# A nanobody on a formaldehyde-activating enzyme: predicting the effect of each swap

The surface covered here is a mostly greasy patch of strands and loops, with a few charged side chains among the apolar ones. It belongs to the glutathione-dependent formaldehyde-activating enzyme of Legionella israelensis, and the binder is a nanobody. Every verdict on binding below comes from a score computed on a modelled interface, and the structures are modelled too; nothing was measured.

Target sequence: MSSPIDGQCLCKKVQYKLHAEPKAVGCCYCKSCQIKSGSDHIVYLAFEHDAVTLEGEIKWYTSIGDSGLLKQHGFCPECGANLFAKPEHWSHLLIVYAGSLIDSSNYAPKTNLCVKDAPKWSCMNESLISFEGNPG

Starting nanobody, numbered sequentially along the chain: QVQLVESGGGLVQAGGSLRLSCAASGFTSNIHLMAWYRQAPGKEREWVAAIFVLIGFTKYADSVKGRFTISRDNAKNTVYLQMNSLKPEDTAVYYCYVATVNDYWGQGTQVTVSA

Modelled complex:
Amino acid sequence: MSSPIDGQCLCKKVQYKLHAEPKAVGCCYCKSCQIKSGSDHIVYLAFEHDAVTLEGEIKWYTSIGDSGLLKQHGFCPECGANLFAKPEHWSHLLIVYAGSLIDSSNYAPKTNLCVKDAPKWSCMNESLISFEGNPG
Amino acid sequence: QVQLVESGGGLVQAGGSLRLSCAASGFTSNIHLMAWYRQAPGKEREWVAAIFVLIGFTKYADSVKGRFTISRDNAKNTVYLQMNSLKPEDTAVYYCYVATVNDYWGQGTQVTVSA
């Protein structure tokens, strides 16, 4: 890349640049996000797909969500970092996981999604507006 | 430059209805969430209703479910709160809230519900 990158995987072989502001920033507590993160949630940013320039080898895993719709999960095949998602319902969007940002200081989650799935040990920010589910 | 202008408040008898509007202008960033909060005298500001814009989810506080409806008009960047079956405990200043990467609050509109 000829300009500073905005995010990367653990081994730095996958890198990306952001060209627009996200359409949403939030916490997702669904079971899939718990499994993918090894935690109670993932902090996500939703972008228009063309707002993100991706570099490096990304491997994609396809799962079937609770709604029967497909979801693609992007990760670095070298270090295993989970970086991206592409839900079928919003094929024009790329979901970026906030832990991969080099500088995340300008972002804060605005919502909690799928809070019905949150484990009892979760340290959820209850001041945020919370939604029980997720359509995908 | 960003402005949130609430309207539609006023005095109404219990059992009546009001429709609040919030006209949003000057936004250059994507809107993530639009919501209504309220604050009664001597109480903390509390959330009432919200729209998660990305997927169109709506949610309501338990105290207003079935009585209040939040909606938006994307073409006008306006969010509405239809308040039916109003009770004296709904008396409060109602605030429009819009989240982008930043948080924006309106100045509020008074709703008073008389017994």

On the target, strands supply K23, A24, L93, T111 and L113, while loops supply E21, P22, W90, Y107, K110, I129, S130, F131 and P135. In the starting model, the binder's CDR1 lies on P22, K23 and I129, and its CDR2 spreads apolar side chains over A24, L93, W90, F131 and P135. CDR3 reaches P22, Y107 and K110. Each candidate changes the running best, which at first is the starting nanobody.

## 1. V101I in CDR3

Binder V101 packs against the target's P22 and Y107. What happens when this candidate makes the side chain slightly larger but keeps it apolar?

Result: Predicted affinity is essentially unchanged, and the running best stays as it was. I101 still packs on P22 and its backbone hydrogen-bonds to K110, though the Y107 contact is gone. Probably the two similar greasy side chains serve about equally well.

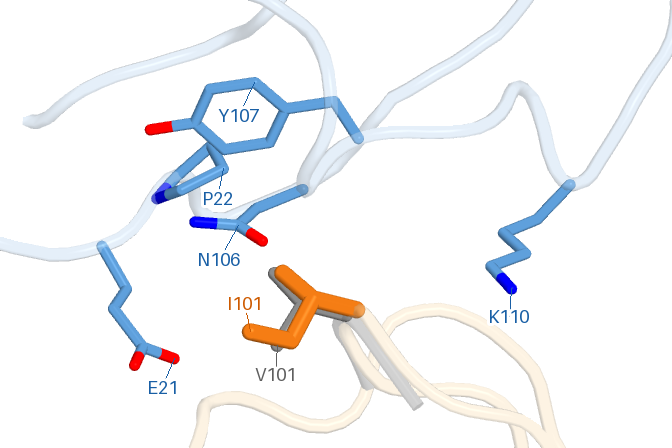
V101I: old side chain in gray, new one in orange, and target residues E21, P22, N106, Y107 and K110 in blue. Each close-up shows one of several predicted models, with close polar atoms joined by dashes; the description keeps to bonds found in a majority of the models.

## 2. L54G in CDR2

Binder L54 sits against the target's K23, A24 and L93. Can the complex do without its side chain?

Result: This swap is predicted to destabilize the complex severely, so L54 stays. The model finds no reliable placement for G54. The likely reason is that glycine has no side chain to cover this apolar ground.

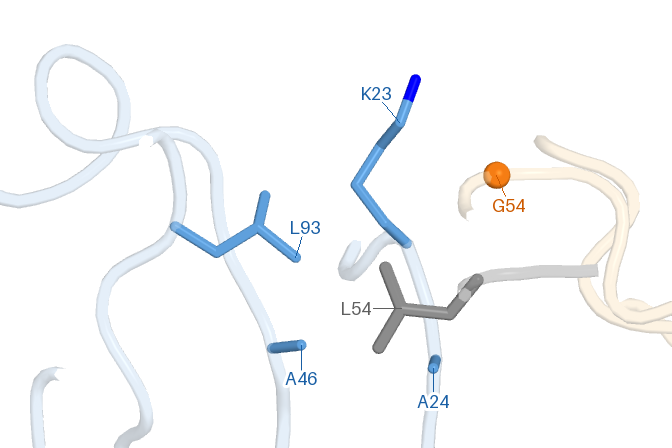
L54G, with target residues K23, A24, A46 and L93.

## 3. V101H in CDR3

Position 101 returns, with V101 still on the target's P22 and Y107. How does a polar, aromatic histidine compare with valine?

Result: The modelled interaction gets much weaker, and the candidate is dropped. H101 has no dependable position in the model. Histidine's polarity and bulk probably suit this spot less well than a compact apolar side chain.

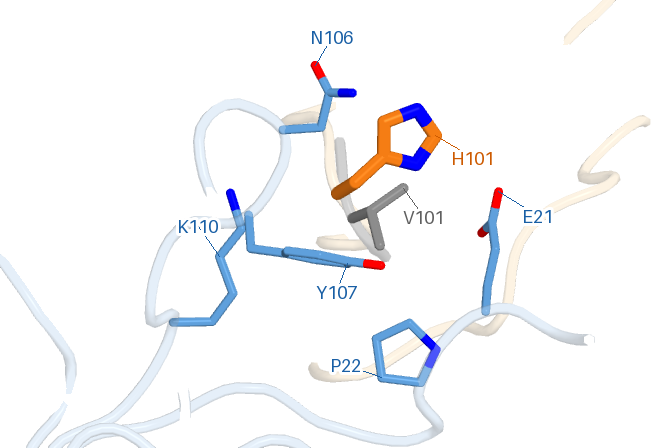
V101H, with target residues E21, P22, N106, Y107 and K110.

## 4. L33F in CDR1

Binder L33 packs on the target's T111 and I129. Does a larger, aromatic side chain improve on it?

Result: No; the candidate is predicted to bind far more weakly, and L33 is kept. F33 cannot be placed with confidence. Both residues are apolar, so the added size is the likelier problem.

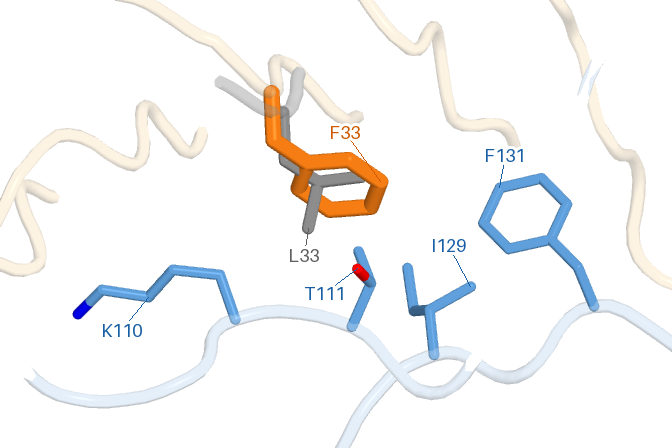
L33F, with target residues K110, T111, I129 and F131.

## 5. T100Q in CDR3

Binder T100 makes only marginal contact with the target's K110. Is such a position free to take a longer polar side chain?

Result: Predicted affinity decreases sharply, and the running best keeps T100. Q100 has no trustworthy pose. So little contact existed beforehand that the contacts do not explain the size of the loss.

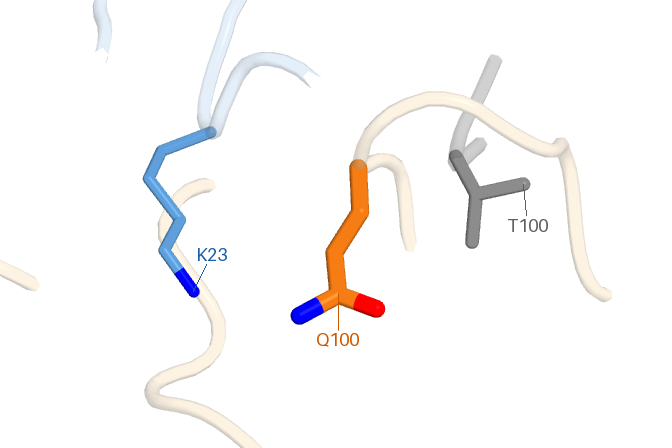
T100Q, with target residue K23.

## 6. I55G in CDR2

Binder I55 packs on the target's W90 and P135. If glycine removes that greasy side chain, what follows?

Result: The modelled interaction is about as strong as before, and I55 remains in the running best. G55 has no lasting contact with the target. The inference is that I55 contributes little here, despite its apolar neighbors.

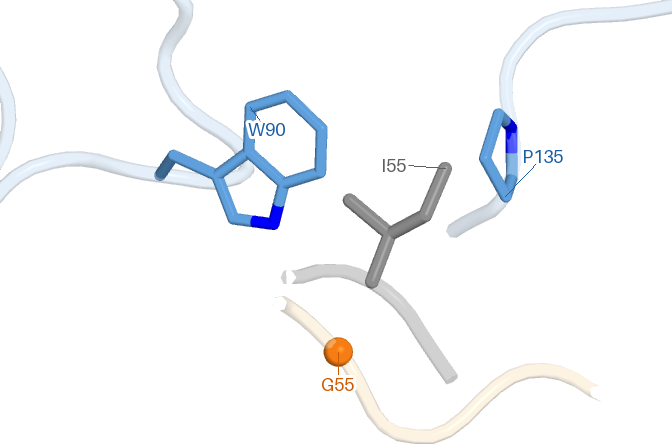
I55G, with target residues W90 and P135.

## 7. D103E in CDR3

Binder D103 forms a salt bridge with the target's K110. Glutamate carries the same negative charge on a longer side chain; is it an equal substitute?

Result: The candidate is predicted to bind more weakly, so D103 stays. E103 still forms the salt bridge with K110. Charge is preserved, which leaves the extra length as a possible cause, though the listed contacts do not show why.

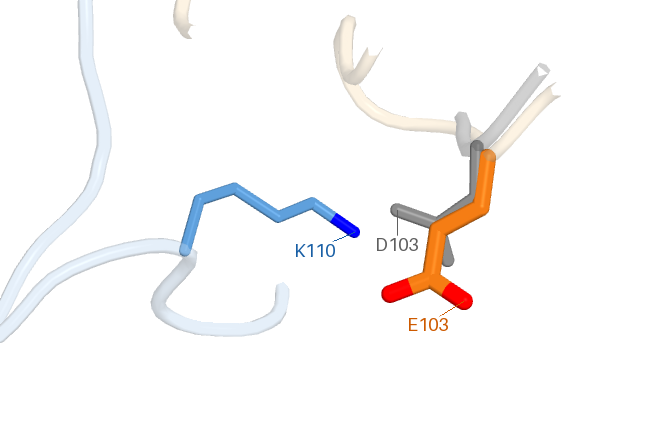
D103E, with target residue K110.

## 8. N102T in CDR3

Binder N102 only grazes the target's K110. Does trading its amide for threonine's smaller side chain matter?

Result: The swap is predicted to leave the stability of the complex much the same, and it is not carried forward. T102 also just brushes K110. Elsewhere, binder Y37 gains contact with the target's I129 while V101 loses Y107. With so little contact at 102 either way, a small effect is unsurprising.

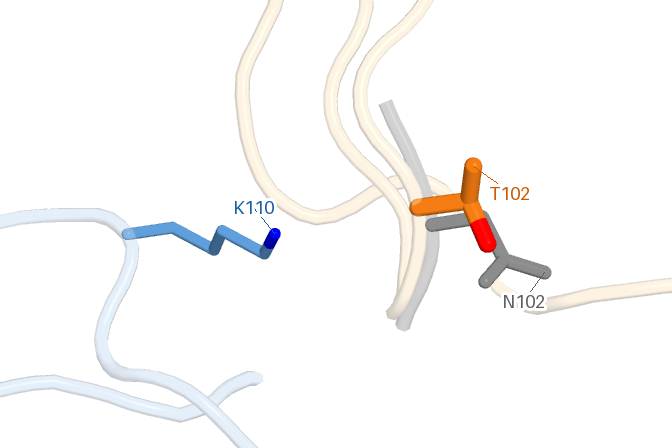
N102T, with target residue K110.

## 9. S29T in CDR1

Binder S29 lies at the margin of contact with the target's E21. Does one extra methyl group help?

Result: Predicted affinity holds roughly level, and S29 is retained. T29 now packs on E21, but that added contact brings no clear gain, perhaps because a methyl group offers little to a charged side chain.

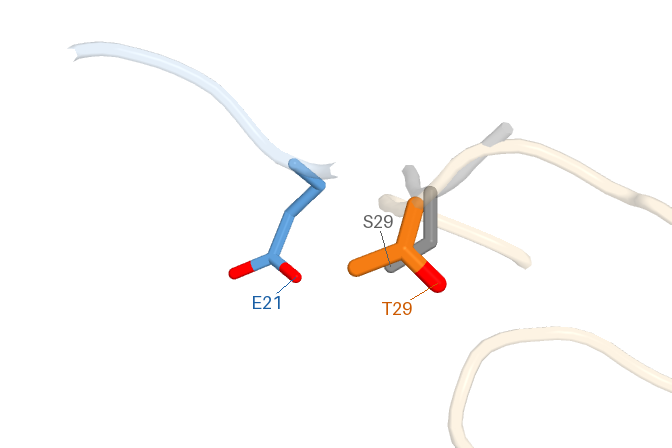
S29T, with target residue E21.

## 10. L54N in CDR2

Binder L54 still covers the target's K23, A24 and L93. Can asparagine, close to leucine in size but polar, take over?

Result: The modelled interaction becomes far weaker, and L54 stays once more. N54 has no confident placement. Since size is similar here, the loss of apolar character is the probable reason, and it fits the glycine result too.

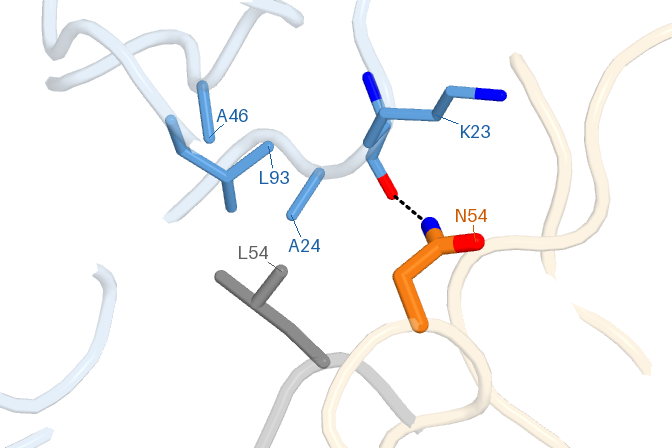
L54N, with target residues K23, A24, A46 and L93.

## 11. F57D in CDR2

Binder F57 packs on the target's F131 and P135. What does a small, negatively charged side chain do in its place?

Result: The candidate is predicted to bind about as tightly as the running best, which keeps F57. D57 touches P135 but no longer F131. Binder F52 and L54 both gain contact with the target's W90, which may offset that loss.

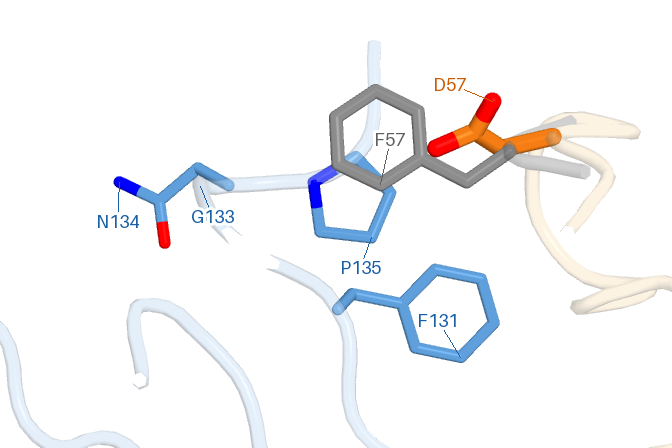
F57D, with target residues F131, G133, N134 and P135.

## 12. F57L in CDR2

The same F57, on the target's F131 and P135, is now exchanged for leucine, which is apolar but not aromatic. Is the ring needed?

Result: Apparently not: this swap is predicted to stabilize the complex, and L57 enters the running best. L57 packs on the same two target residues. Leucine may simply fit better by being smaller, but the unchanged contacts do not prove it.

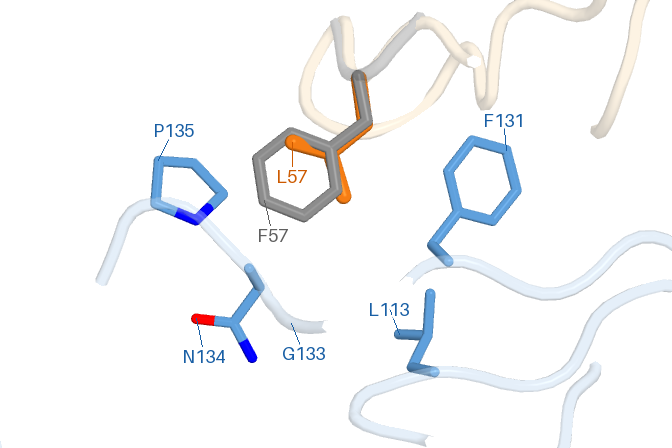
F57L, with target residues L113, F131, G133, N134 and P135.

## 13. V101I in CDR3, now beside L57

In the new running best, binder V101 packs on the target's P22 and Y107, and its backbone hydrogen-bonds to K110. Does isoleucine fare differently in this setting?

Result: There is no real change in predicted affinity, so V101 stays. I101 keeps the backbone bond to K110, although its packing on P22 and Y107 is no longer seen. As before, the likeness of the two side chains probably explains the similar outcome.

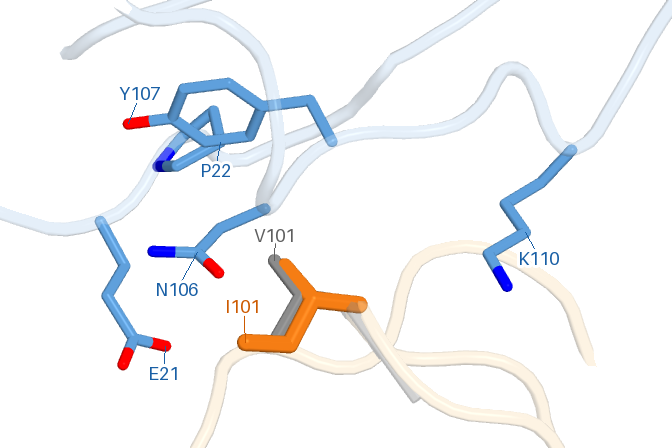
V101I on the L57 background, with target residues E21, P22, N106, Y107 and K110.

## 14. N30P in CDR1

Binder N30 hydrogen-bonds through its side chain to the backbone of the target's E21 and P22, and packs on P22 and K23. Proline cannot make those side-chain bonds. Is that a costly trade?

Result: Predicted affinity increases, and P30 joins L57 in the running best. P30 packs on E21, P22 and K23, while binder F52 loses T111 and L54 loses A24. Proline's apolar surface probably suits P22 well enough to outweigh the lost bonds.

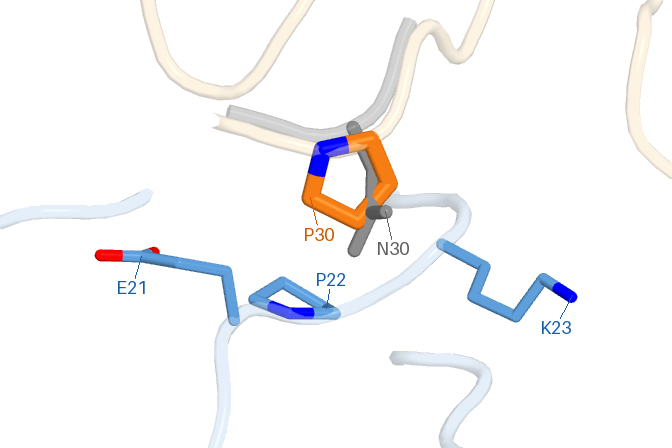
N30P, with target residues E21, P22 and K23.

## 15. K59S in CDR2

Binder K59 hydrogen-bonds through its side chain to the backbone of the target's S130, packs on F131, and forms a salt bridge with E132. What happens when a short, uncharged serine replaces it?

Result: The candidate is predicted to bind more tightly, and S59 is carried forward. S59 keeps the bond to S130 and the packing on F131 but gives up the salt bridge; binder L33 gains contact with I129. Perhaps the long charged side chain cost more than its salt bridge returned.

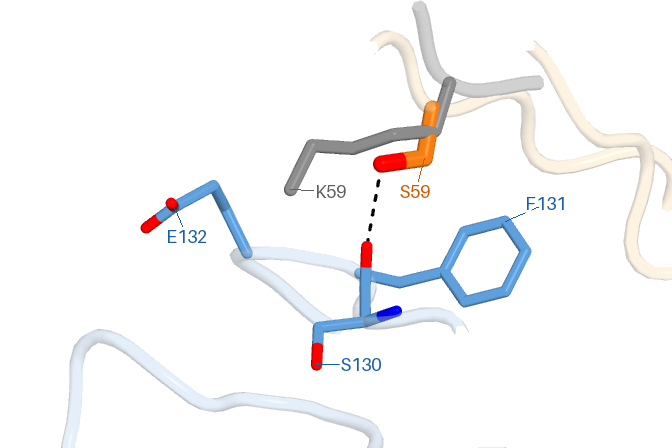
K59S, with target residues S130, F131 and E132.

## The overall best

The overall best is the starting nanobody with F57L, N30P and K59S, and it is predicted to bind far more tightly than the start.

Final nanobody: QVQLVESGGGLVQAGGSLRLSCAASGFTSPIHLMAWYRQAPGKEREWVAAIFVLIGLTSYADSVKGRFTISRDNAKNTVYLQMNSLKPEDTAVYYCYVATVNDYWGQGTQVTVSA

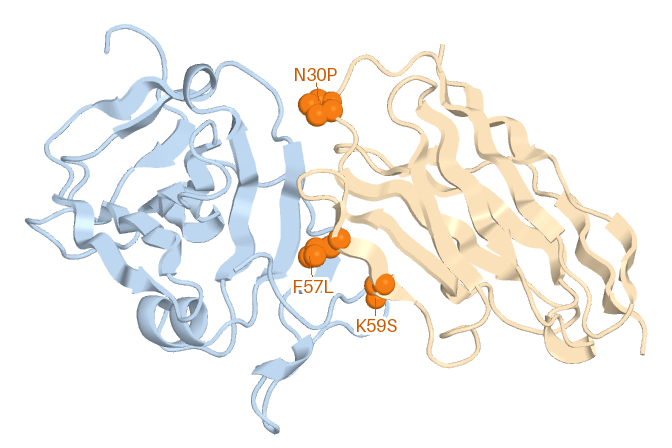
The whole final complex, with the target in pale blue, the binder in pale orange, and the side chains that differ from the start as orange spheres.

## What this target wants from a binder

The predictions favor an apolar CDR2. Position 54 needs a greasy side chain against K23 and L93, since both glycine and asparagine fail badly there. At 57, leucine is favored over phenylalanine, and aspartate merely matches phenylalanine. Position 55 tolerates losing its side chain, so contact alone does not show importance. At 59, a short polar serine that keeps its bond to the S130 backbone is favored over lysine.

In CDR1, proline at 30 is favored beside P22, and leucine at 33 over bulkier phenylalanine near T111 and I129. In CDR3, position 101 accepts valine or isoleucine but not histidine, and aspartate at 103 is the favored partner for K110. Glutamine at 100 is best avoided, though the reason remains unclear.

Overall, the predictions favor compact apolar side chains over this patch, a well-sized negative charge facing K110, and caution about adding bulk or polarity where the fit is already close.